# Designing a minibinder against acyl-CoA thioester hydrolase YbgC

The target is the bacterial acyl-CoA thioester hydrolase YbgC.

Target sequence: MVSMRPVSGELRDGAHHLPVRVYYEDTDAGGVLYHAGHIRFFERGRTEFLRAIGINQSKLNAAATEDRILFVVRKMTIEYLKPALLDDLLDVVTEVYDIAGPRITLKQELRREGEAIATADVLVISIGGNFRPVKLPQEMVDLMWSAGA

Starting binder sequence: SELEKAQREEFDKLIDEMLKSVKGPPSEPDEGLRQIKQIFSNASPEEKKIILKQLREGHKEMLEMDKEEEEQQ

Computed backbone of the complex, before any changes:
């Protein structure tokens, strides 16, 4: 039996780092990473950041309605600095910038060999089972900030 | 049904308004959005009515938070 584990990245230097490879499926006809590809890579970075700090989204989603927490991207501002190409190895960097009640501001980058090729400012809202903004529980606030230390 | 079609159209509009600042090709759903879509899709027409009411109020609260943030700048 072969045991397989997905690459989850690592926490270092106050941020989460996830390696991703640009595959054919991620590129346009010219071999350049689609903007949708950037968005998917940034999402993977956020997902693996949460996993690394002990927040499991599937468990939060499965909780009873009154205890359920969902994270929704309210706003994402992306700057496309340089193209990424087929076979590039990128580092998806995710850092917590601010937390204010239900509002979580993240700063993310796609880097190639340490050089930023795209950046994102991401506003995430925590919402409850009634689909209204809810203050991020203190336990999660503490976890998110501990990753920045 | 005509009711379910109208409910789906309002749901899609609300979701788009909640995510309006993402530009680019057809959006990839995020993790929370996928869960919201699944909950709505599995709901009865009466449950969908409740969900839409909740989403309208949640969006209004998000807009109020946006205004308060701008005023603090």
């Amino acid at each position: 039996m072969v045991s397989m584990r997905p690459v989850s990245g690592e926490l270092r230097d106050g941020a989460h780092h996830l390696p991703v490879r640009v595959y054919y499926e991620d590129t346009d006809a010219g071999g350049v990473l689609y903007h949708a590809g950037h968005i998917r890579f940034f999402e993977r970075g956020r997902t693996e950041f949460l996993r690394a700090i002990g927040i499991n989204q599937s468990k939060l989603n499965a909780a009873a309605t009154e205890d359920r927490i969902l994270f929704v991207v309210r706003k994402m501002t992306i700057e496309y600095l340089k193209p990424a190409l087929l076979d590039d190895l990128l580092d998806v960097v995710t850092e917590v910038y601010d937390i204010a009640g239900p509002r979580i501001t993240l700063k993310q980058e796609l880097r190639r060999e340490g050089e930023a090729i795209a950046t994102a400012d991401v506003l995430v809202i925590s919402i409850g089972g009634n689909f209204r903004p809810v203050k991020l529980p203190q336990e999660m606030v503490d976890l998110m900030w501990s990753a920045g230390a | 049904s005509e009711l379910e079609k109208a409910q789906r159209e309002e749901f899609d509009k609300l979701i788009d308004e909640m995510l309006k600042s993402v530009k680019g090709p057809p959006s990839e759903p995020d993790e929370g959005l996928r869960q919201i879509k699944q909950i709505f899709s599995n709901a009865s027409p009466e449950e969908k009515k409740i969900i839409l009411k909740q989403l309208r109020e949640g969006h209004k609260e998000m807009l109020e938070m946006d205004k308060e943030e701008e005023e603090q700048q």

All structures and effects described here come from computation, and none has been measured by experiment.

## The binder's loop and neighboring helices

The first mutant combines p.Pro29Lys, p.Asp30Ile, p.Glu31Arg and p.Gln54His, and its predicted effect is neutral. Binder Asp30 hydrogen-bonds to the backbone of target Val73, which isoleucine's side chain cannot do. Arg31 removes a like-charge pairing with target Glu43 but creates another with target Arg46. Lys29 finds no stable partner, and His54 trades target Phe131 for Arg132. The binder shifts, with gains and losses apparently balancing, and the starting design remains the running best.

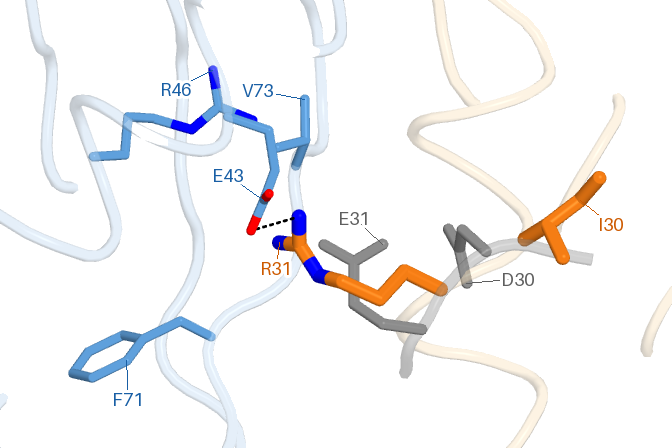
Substitutions p.Glu31Arg and p.Asp30Ile near target Glu43, Arg46 and Val73, with the old binder laid onto the new pose (old side chains gray, new ones orange, target residues blue). In every panel, a dashed line is a polar contact in that particular model; a bond that most other predictions lack is treated as absent in the text.

With p.Glu31Arg, p.Gly32Arg, p.Ile39Leu and p.Glu69Lys, the predicted effect is strongly negative. No reliable binding arrangement emerges. Binder Gly32 normally forms a backbone hydrogen bond with target Phe71, and so close an approach may leave no room for arginine. Binder Ile39, which rests on target Phe131, also changes, so the cause is uncertain.

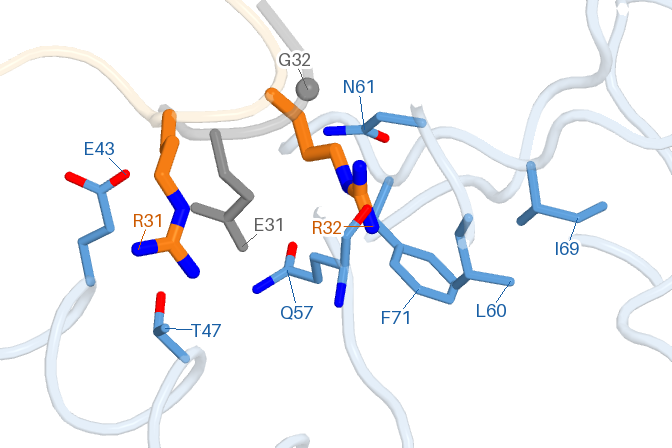
Substitutions p.Glu31Arg and p.Gly32Arg near target Glu43, Gln57 and Phe71, with the mutant laid onto the earlier design's pose.

The single substitution p.Glu17Leu is predicted to be neutral and is not kept. This position in the binder's first helix hydrogen-bonds to target Arg74 through its backbone, which leucine does equally well.

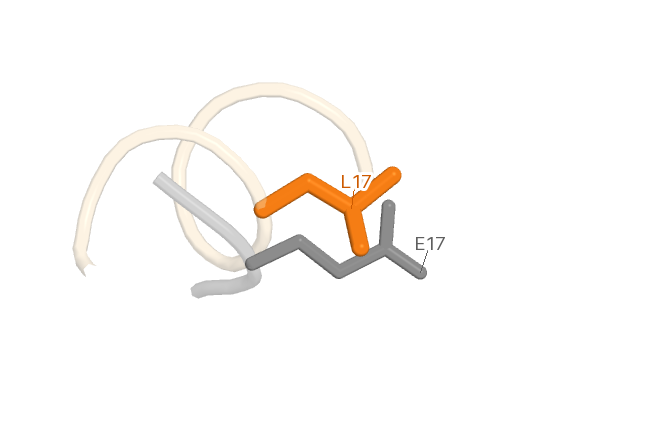
Substitution p.Glu17Leu, with no target residue close enough to be drawn.

For p.Lys23Arg, p.Pro25Tyr, p.Glu28Arg and p.Glu69Lys together, the predicted effect is neutral. In the binder's loop, Tyr25 keeps proline's contact with target His35, adds a hydrogen bond to it and reaches target Ile39. This may offset the salt bridge to target Arg40 that disappears with Glu28. Positions 23 and 69 contribute little before or after, and the running best stands.

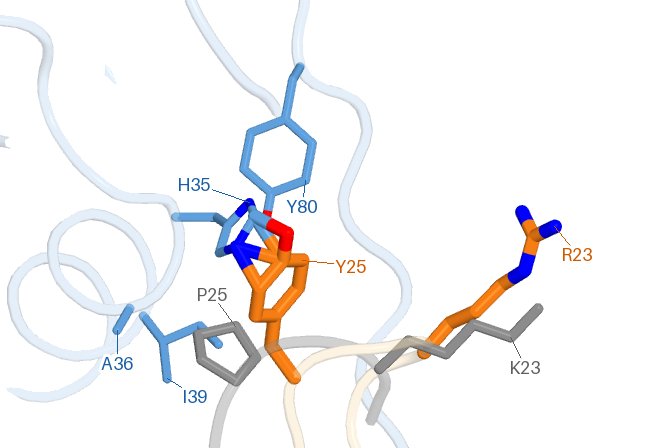
Substitutions p.Pro25Tyr and p.Lys23Arg, with target His35, Ile39 and Tyr80.

## The helices facing target Phe131 and Glu43

Introducing p.Gln38Glu leaves the prediction essentially unchanged. Neither side chain at this position in the binder's second helix makes a lasting target contact, and the substitution is set aside.

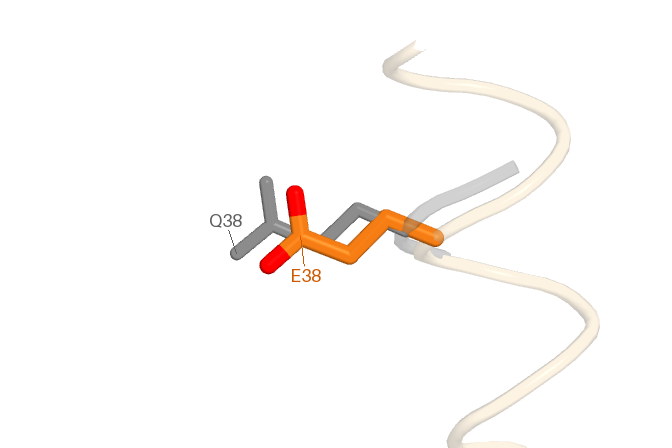
Substitution p.Gln38Glu, with no target residue near enough to show.

The predicted effect of p.Leu55Lys is strongly negative. Binder Leu55 joins Ile36, Ile39 and Ile51 around target Phe131, and with lysine the complex can no longer be modelled with confidence. A charge probably disrupts this hydrophobic cluster, and perhaps the packing of the binder's own helices.

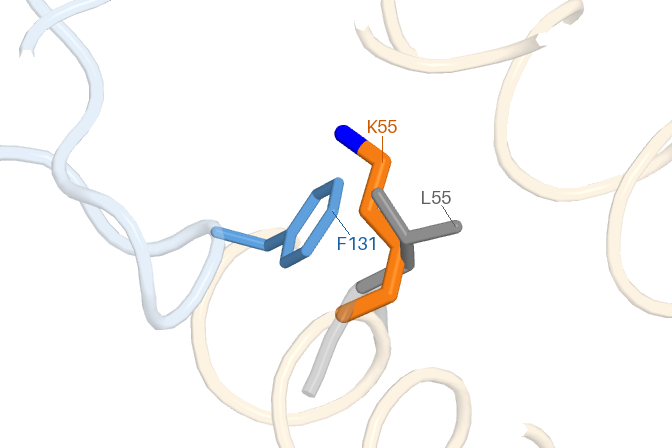
Substitution p.Leu55Lys beside target Phe131.

Combining p.Pro26Leu, p.Glu31Pro, p.Glu46Ala and p.Glu61Ala has a strongly positive predicted effect, and this mutant becomes the running best. Binder Leu26 packs against target Val73, where proline had no stable contact. Pro31 rests on target Glu43 without glutamate's charge repulsion, and proline often suits the start of a helix. Ala46 stays off the interface, while Ala61 gives up a salt bridge to target Arg132.

Elsewhere, binder Ser21 and the backbone of Lys23 gain hydrogen bonds to target Arg74. Better loop packing and reduced repulsion are plausible explanations, but no single substitution can be credited.

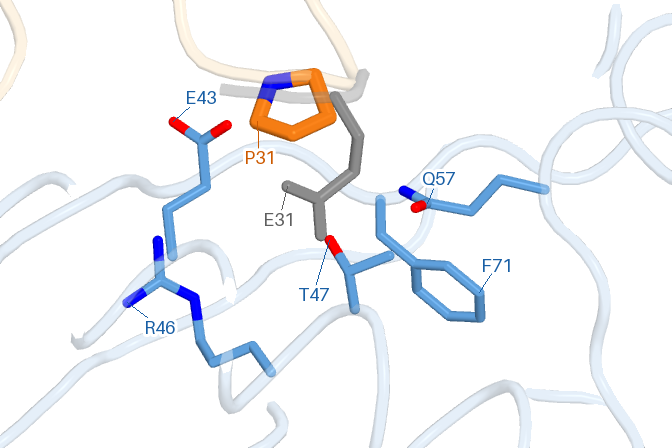
Substitution p.Glu31Pro near target Glu43, Arg46 and Phe71.

On this new background, p.Asp30Glu, p.Pro31Leu, p.Glu57Met and p.Ala61Pro have a strongly negative predicted effect. No dependable complex results. Binder Asp30's hydrogen bond to the target Val73 backbone may not suit a longer side chain, and Leu31 replaces the proline lying against target Glu43. Positions 57 and 61 only graze target Arg132, but a proline at 61 could distort the third helix.

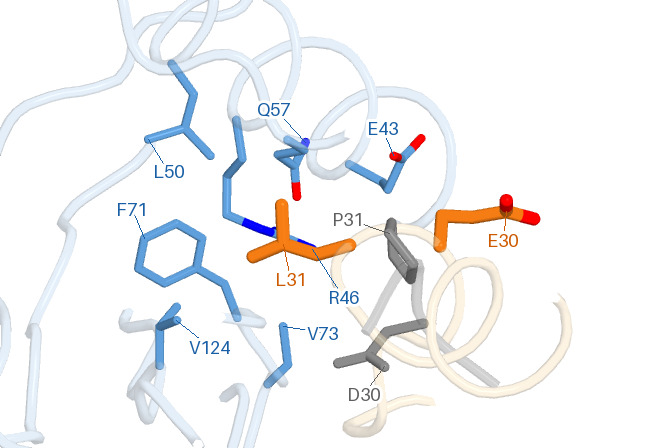
Substitutions p.Asp30Glu and p.Pro31Leu near target Glu43, Arg46 and Val73.

When p.Gln38Glu is tested in the current running best, the predicted effect is strongly negative. Binder Gln38 only brushes target Asn61, and glutamate loses even that. Farther away, binder Ser21 and Lys23 lose their hydrogen bonds to target Arg74. Local contacts do not explain so large an effect, but the contrast with the earlier neutral result shows that a substitution's effect can depend on its background.

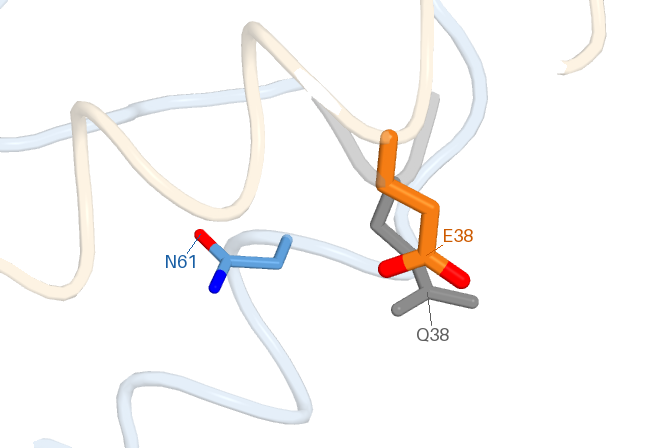
Substitution p.Gln38Glu beside target Asn61.

## Around the target strand at Arg74

A strongly negative effect is predicted for p.Ser21Asp. Binder Ser21 hydrogen-bonds to target Arg74 through both side chain and backbone. Aspartate might seem a natural partner for arginine, yet it forms no salt bridge and only skims target Lys75 and Met76. Binder Lys23 also loses its backbone pairing with the strand, suggesting that local geometry matters more here than opposite charge.

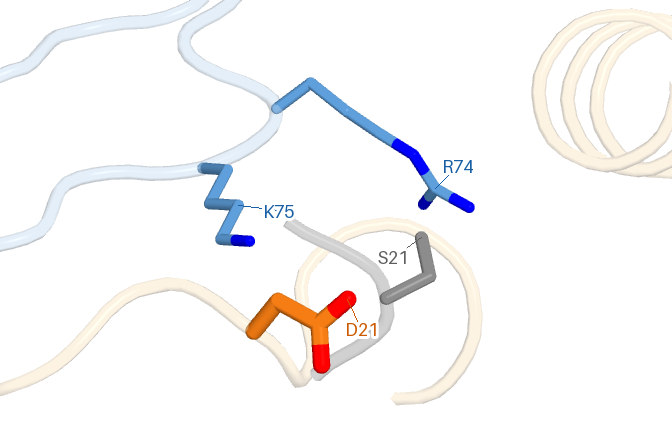
Substitution p.Ser21Asp near target Arg74 and Lys75, with the old binder laid onto the new pose.

For p.Phe11Leu the predicted effect is positive, and the substitution is carried forward. Neither residue has a stable contact with the target. Binder Met65 gains packing against target Ile125, while binder Ile36 leaves target Leu70. The benefit may come from repacking within the binder, though the contacts do not establish this.

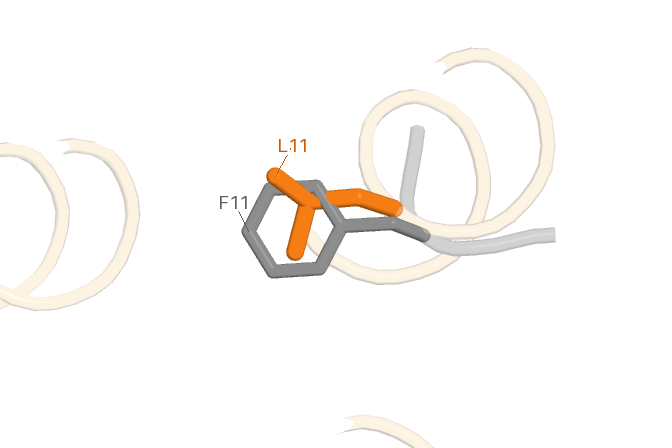
Substitution p.Phe11Leu, with no target residue within drawing range.

The mutant carrying p.Leu19Asn, p.Pro45Ile, p.Ala61Glu and p.Met62Ile has a strongly negative predicted effect. Binder Glu61 restores the salt bridge to target Arg132, but Ile62, shorter and branched, loses methionine's contact with target Ile125. Asn19 barely reaches the target strand, Ile45 makes no stable contact, and binder Ser21 lets go of target Arg74. Whichever substitution is responsible, the recovered salt bridge does not compensate.

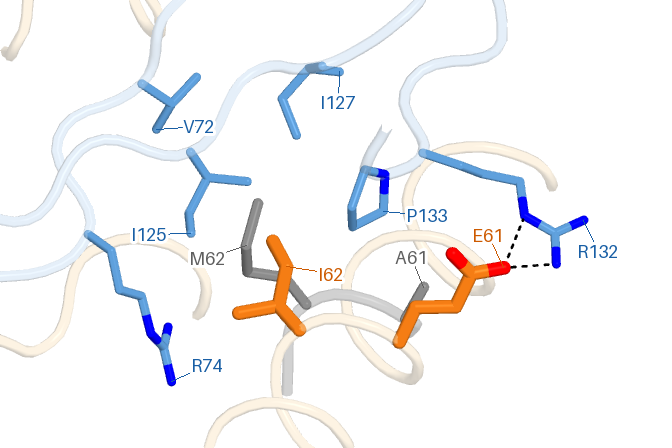
Substitutions p.Met62Ile and p.Ala61Glu near target Ile125, Arg132 and Pro133.

Together, p.Ser27Lys and p.His59Phe give a positive predicted effect, and both enter the running best. Like the residues they replace, they do little directly: Lys27 has no stable partner, and Phe59 only grazes target Arg74. However, binder Leu26 now packs against target Met76, Ala61 against target Pro133, and Met62 against target Ile127. Some other contacts lapse, but the pair may help by settling these nonpolar side chains.

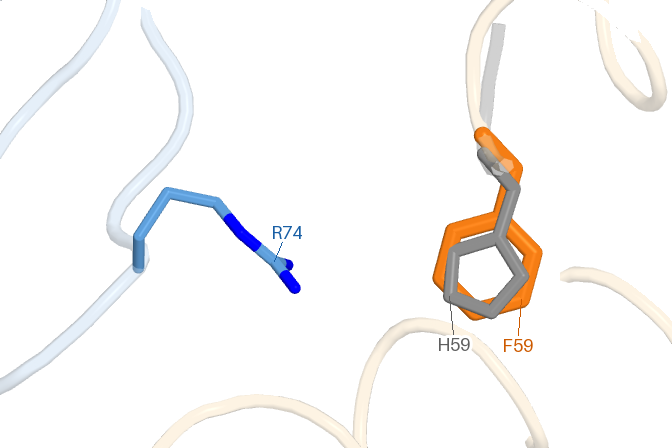
Substitution p.His59Phe beside target Arg74.

## The binder's loop near target Val73 and Met76

Pairing p.Ser21Gln with p.Leu26Gly produces a strongly negative predicted effect. Binder Gln21 reaches target Arg74 only through its backbone, and Gly26 has no side chain to cover target Val73 and Met76. Neighboring binder Val22 and Pro25 lose packing too. Glycine probably loosens the loop, although its effect cannot be separated from that of glutamine.

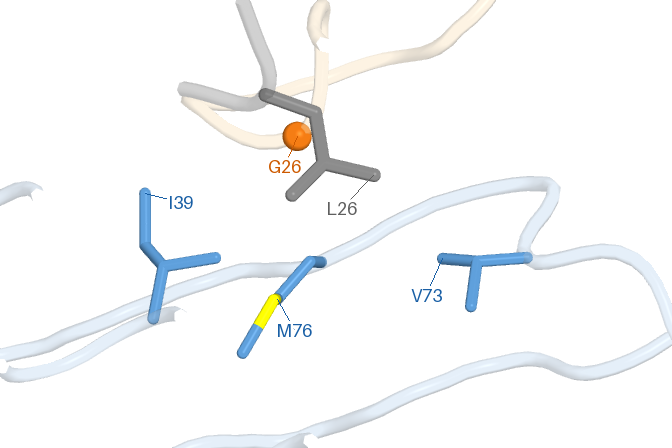
Substitution p.Leu26Gly near target Ile39, Val73 and Met76.

With p.Pro25Ile, p.Asp30Glu, p.Gln35Val and p.Glu69Gln, the effect is predicted to be strongly negative. Binder Pro25 lies against target Ile39, Met76 and Ile78, whereas isoleucine moves to target His35. Glu30 exchanges the hydrogen bond to the target Val73 backbone for a salt bridge to target Arg46. Val35 cannot keep glutamine's hydrogen bond to the target Gln57 backbone, and Gln69 lacks the charge for a salt bridge to target Arg103. Any of these changes could contribute.

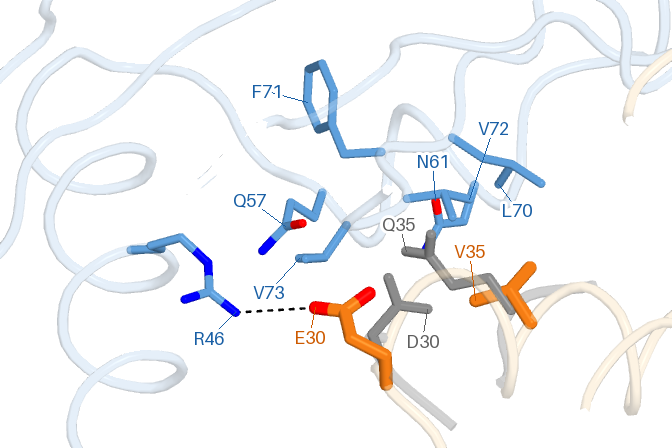
Substitutions p.Asp30Glu and p.Gln35Val near target Arg46, Gln57, Leu70 and Val73.

The combination p.Pro25Leu, p.Leu26Ile, p.Ile39Pro and p.Gln73Glu has a strongly negative predicted effect. Binder Leu25 retains only target Met76, while Ile26 leaves target Val73 and Met76 for His35, suggesting that shape matters as well as hydrophobicity. Binder Pro39 loses isoleucine's packing against target Arg68 and Leu70 and may bend the second helix. Binder position 73 stays off the interface.

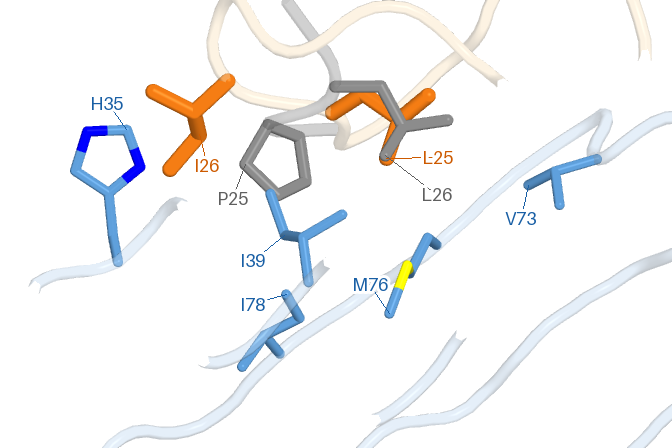
Substitutions p.Pro25Leu and p.Leu26Ile near target His35, Val73, Met76 and Ile78.

## The complete interface

The best design overall carries p.Phe11Leu, p.Pro26Leu, p.Ser27Lys, p.Glu31Pro, p.Glu46Ala, p.His59Phe and p.Glu61Ala. Its interface is modelled with confidence, and the predicted effect relative to the start is strongly positive.

Final binder sequence: SELEKAQREELDKLIDEMLKSVKGPLKEPDPGLRQIKQIFSNASPAEKKIILKQLREGFKAMLEMDKEEEEQQ

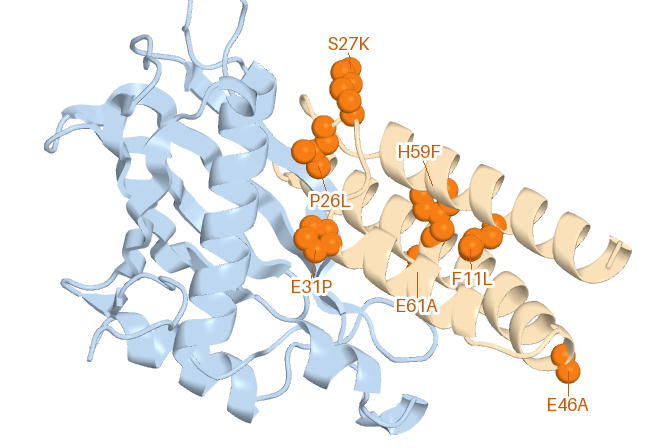
The whole final complex, with the target pale blue, the binder pale orange and side chains that differ from the start as orange spheres.

The predictions favor a binder loop that follows the target strand from Val73 to Met76. A small hydrogen-bonding serine at binder position 21 meets target Arg74, and the Lys23 backbone pairs with the strand. Binder Pro25 and Leu26 cover the adjoining nonpolar surface, while the short Asp30 side chain reaches the target backbone. An uncharged proline at binder position 31 fits beside target Glu43, which forms a salt bridge with binder Arg34.

In the helices, the predictions favor hydrophobic binder residues at 36, 51 and 55 around target Phe131, isoleucine at 39 against target Leu70, and flexible methionines at 62 and 65 near target Pro133. Binder glutamines 35 and 38 hydrogen-bond to target Gln57 and Asn61. Acidic binder residues 57, 66, 68 and 69 meet target Arg132, Arg74 and Arg103, though their individual value is untested.

The clearest substitutions to avoid are lysine at binder position 55, aspartate at 21 and, once the loop has been remodelled, glutamate at 38. Bulk at 32, glycine at 26 and prolines within helices are also suspect, but appear only alongside other substitutions. Overall, the predictions favor preserving close packing and backbone hydrogen bonds over trading them for additional salt bridges.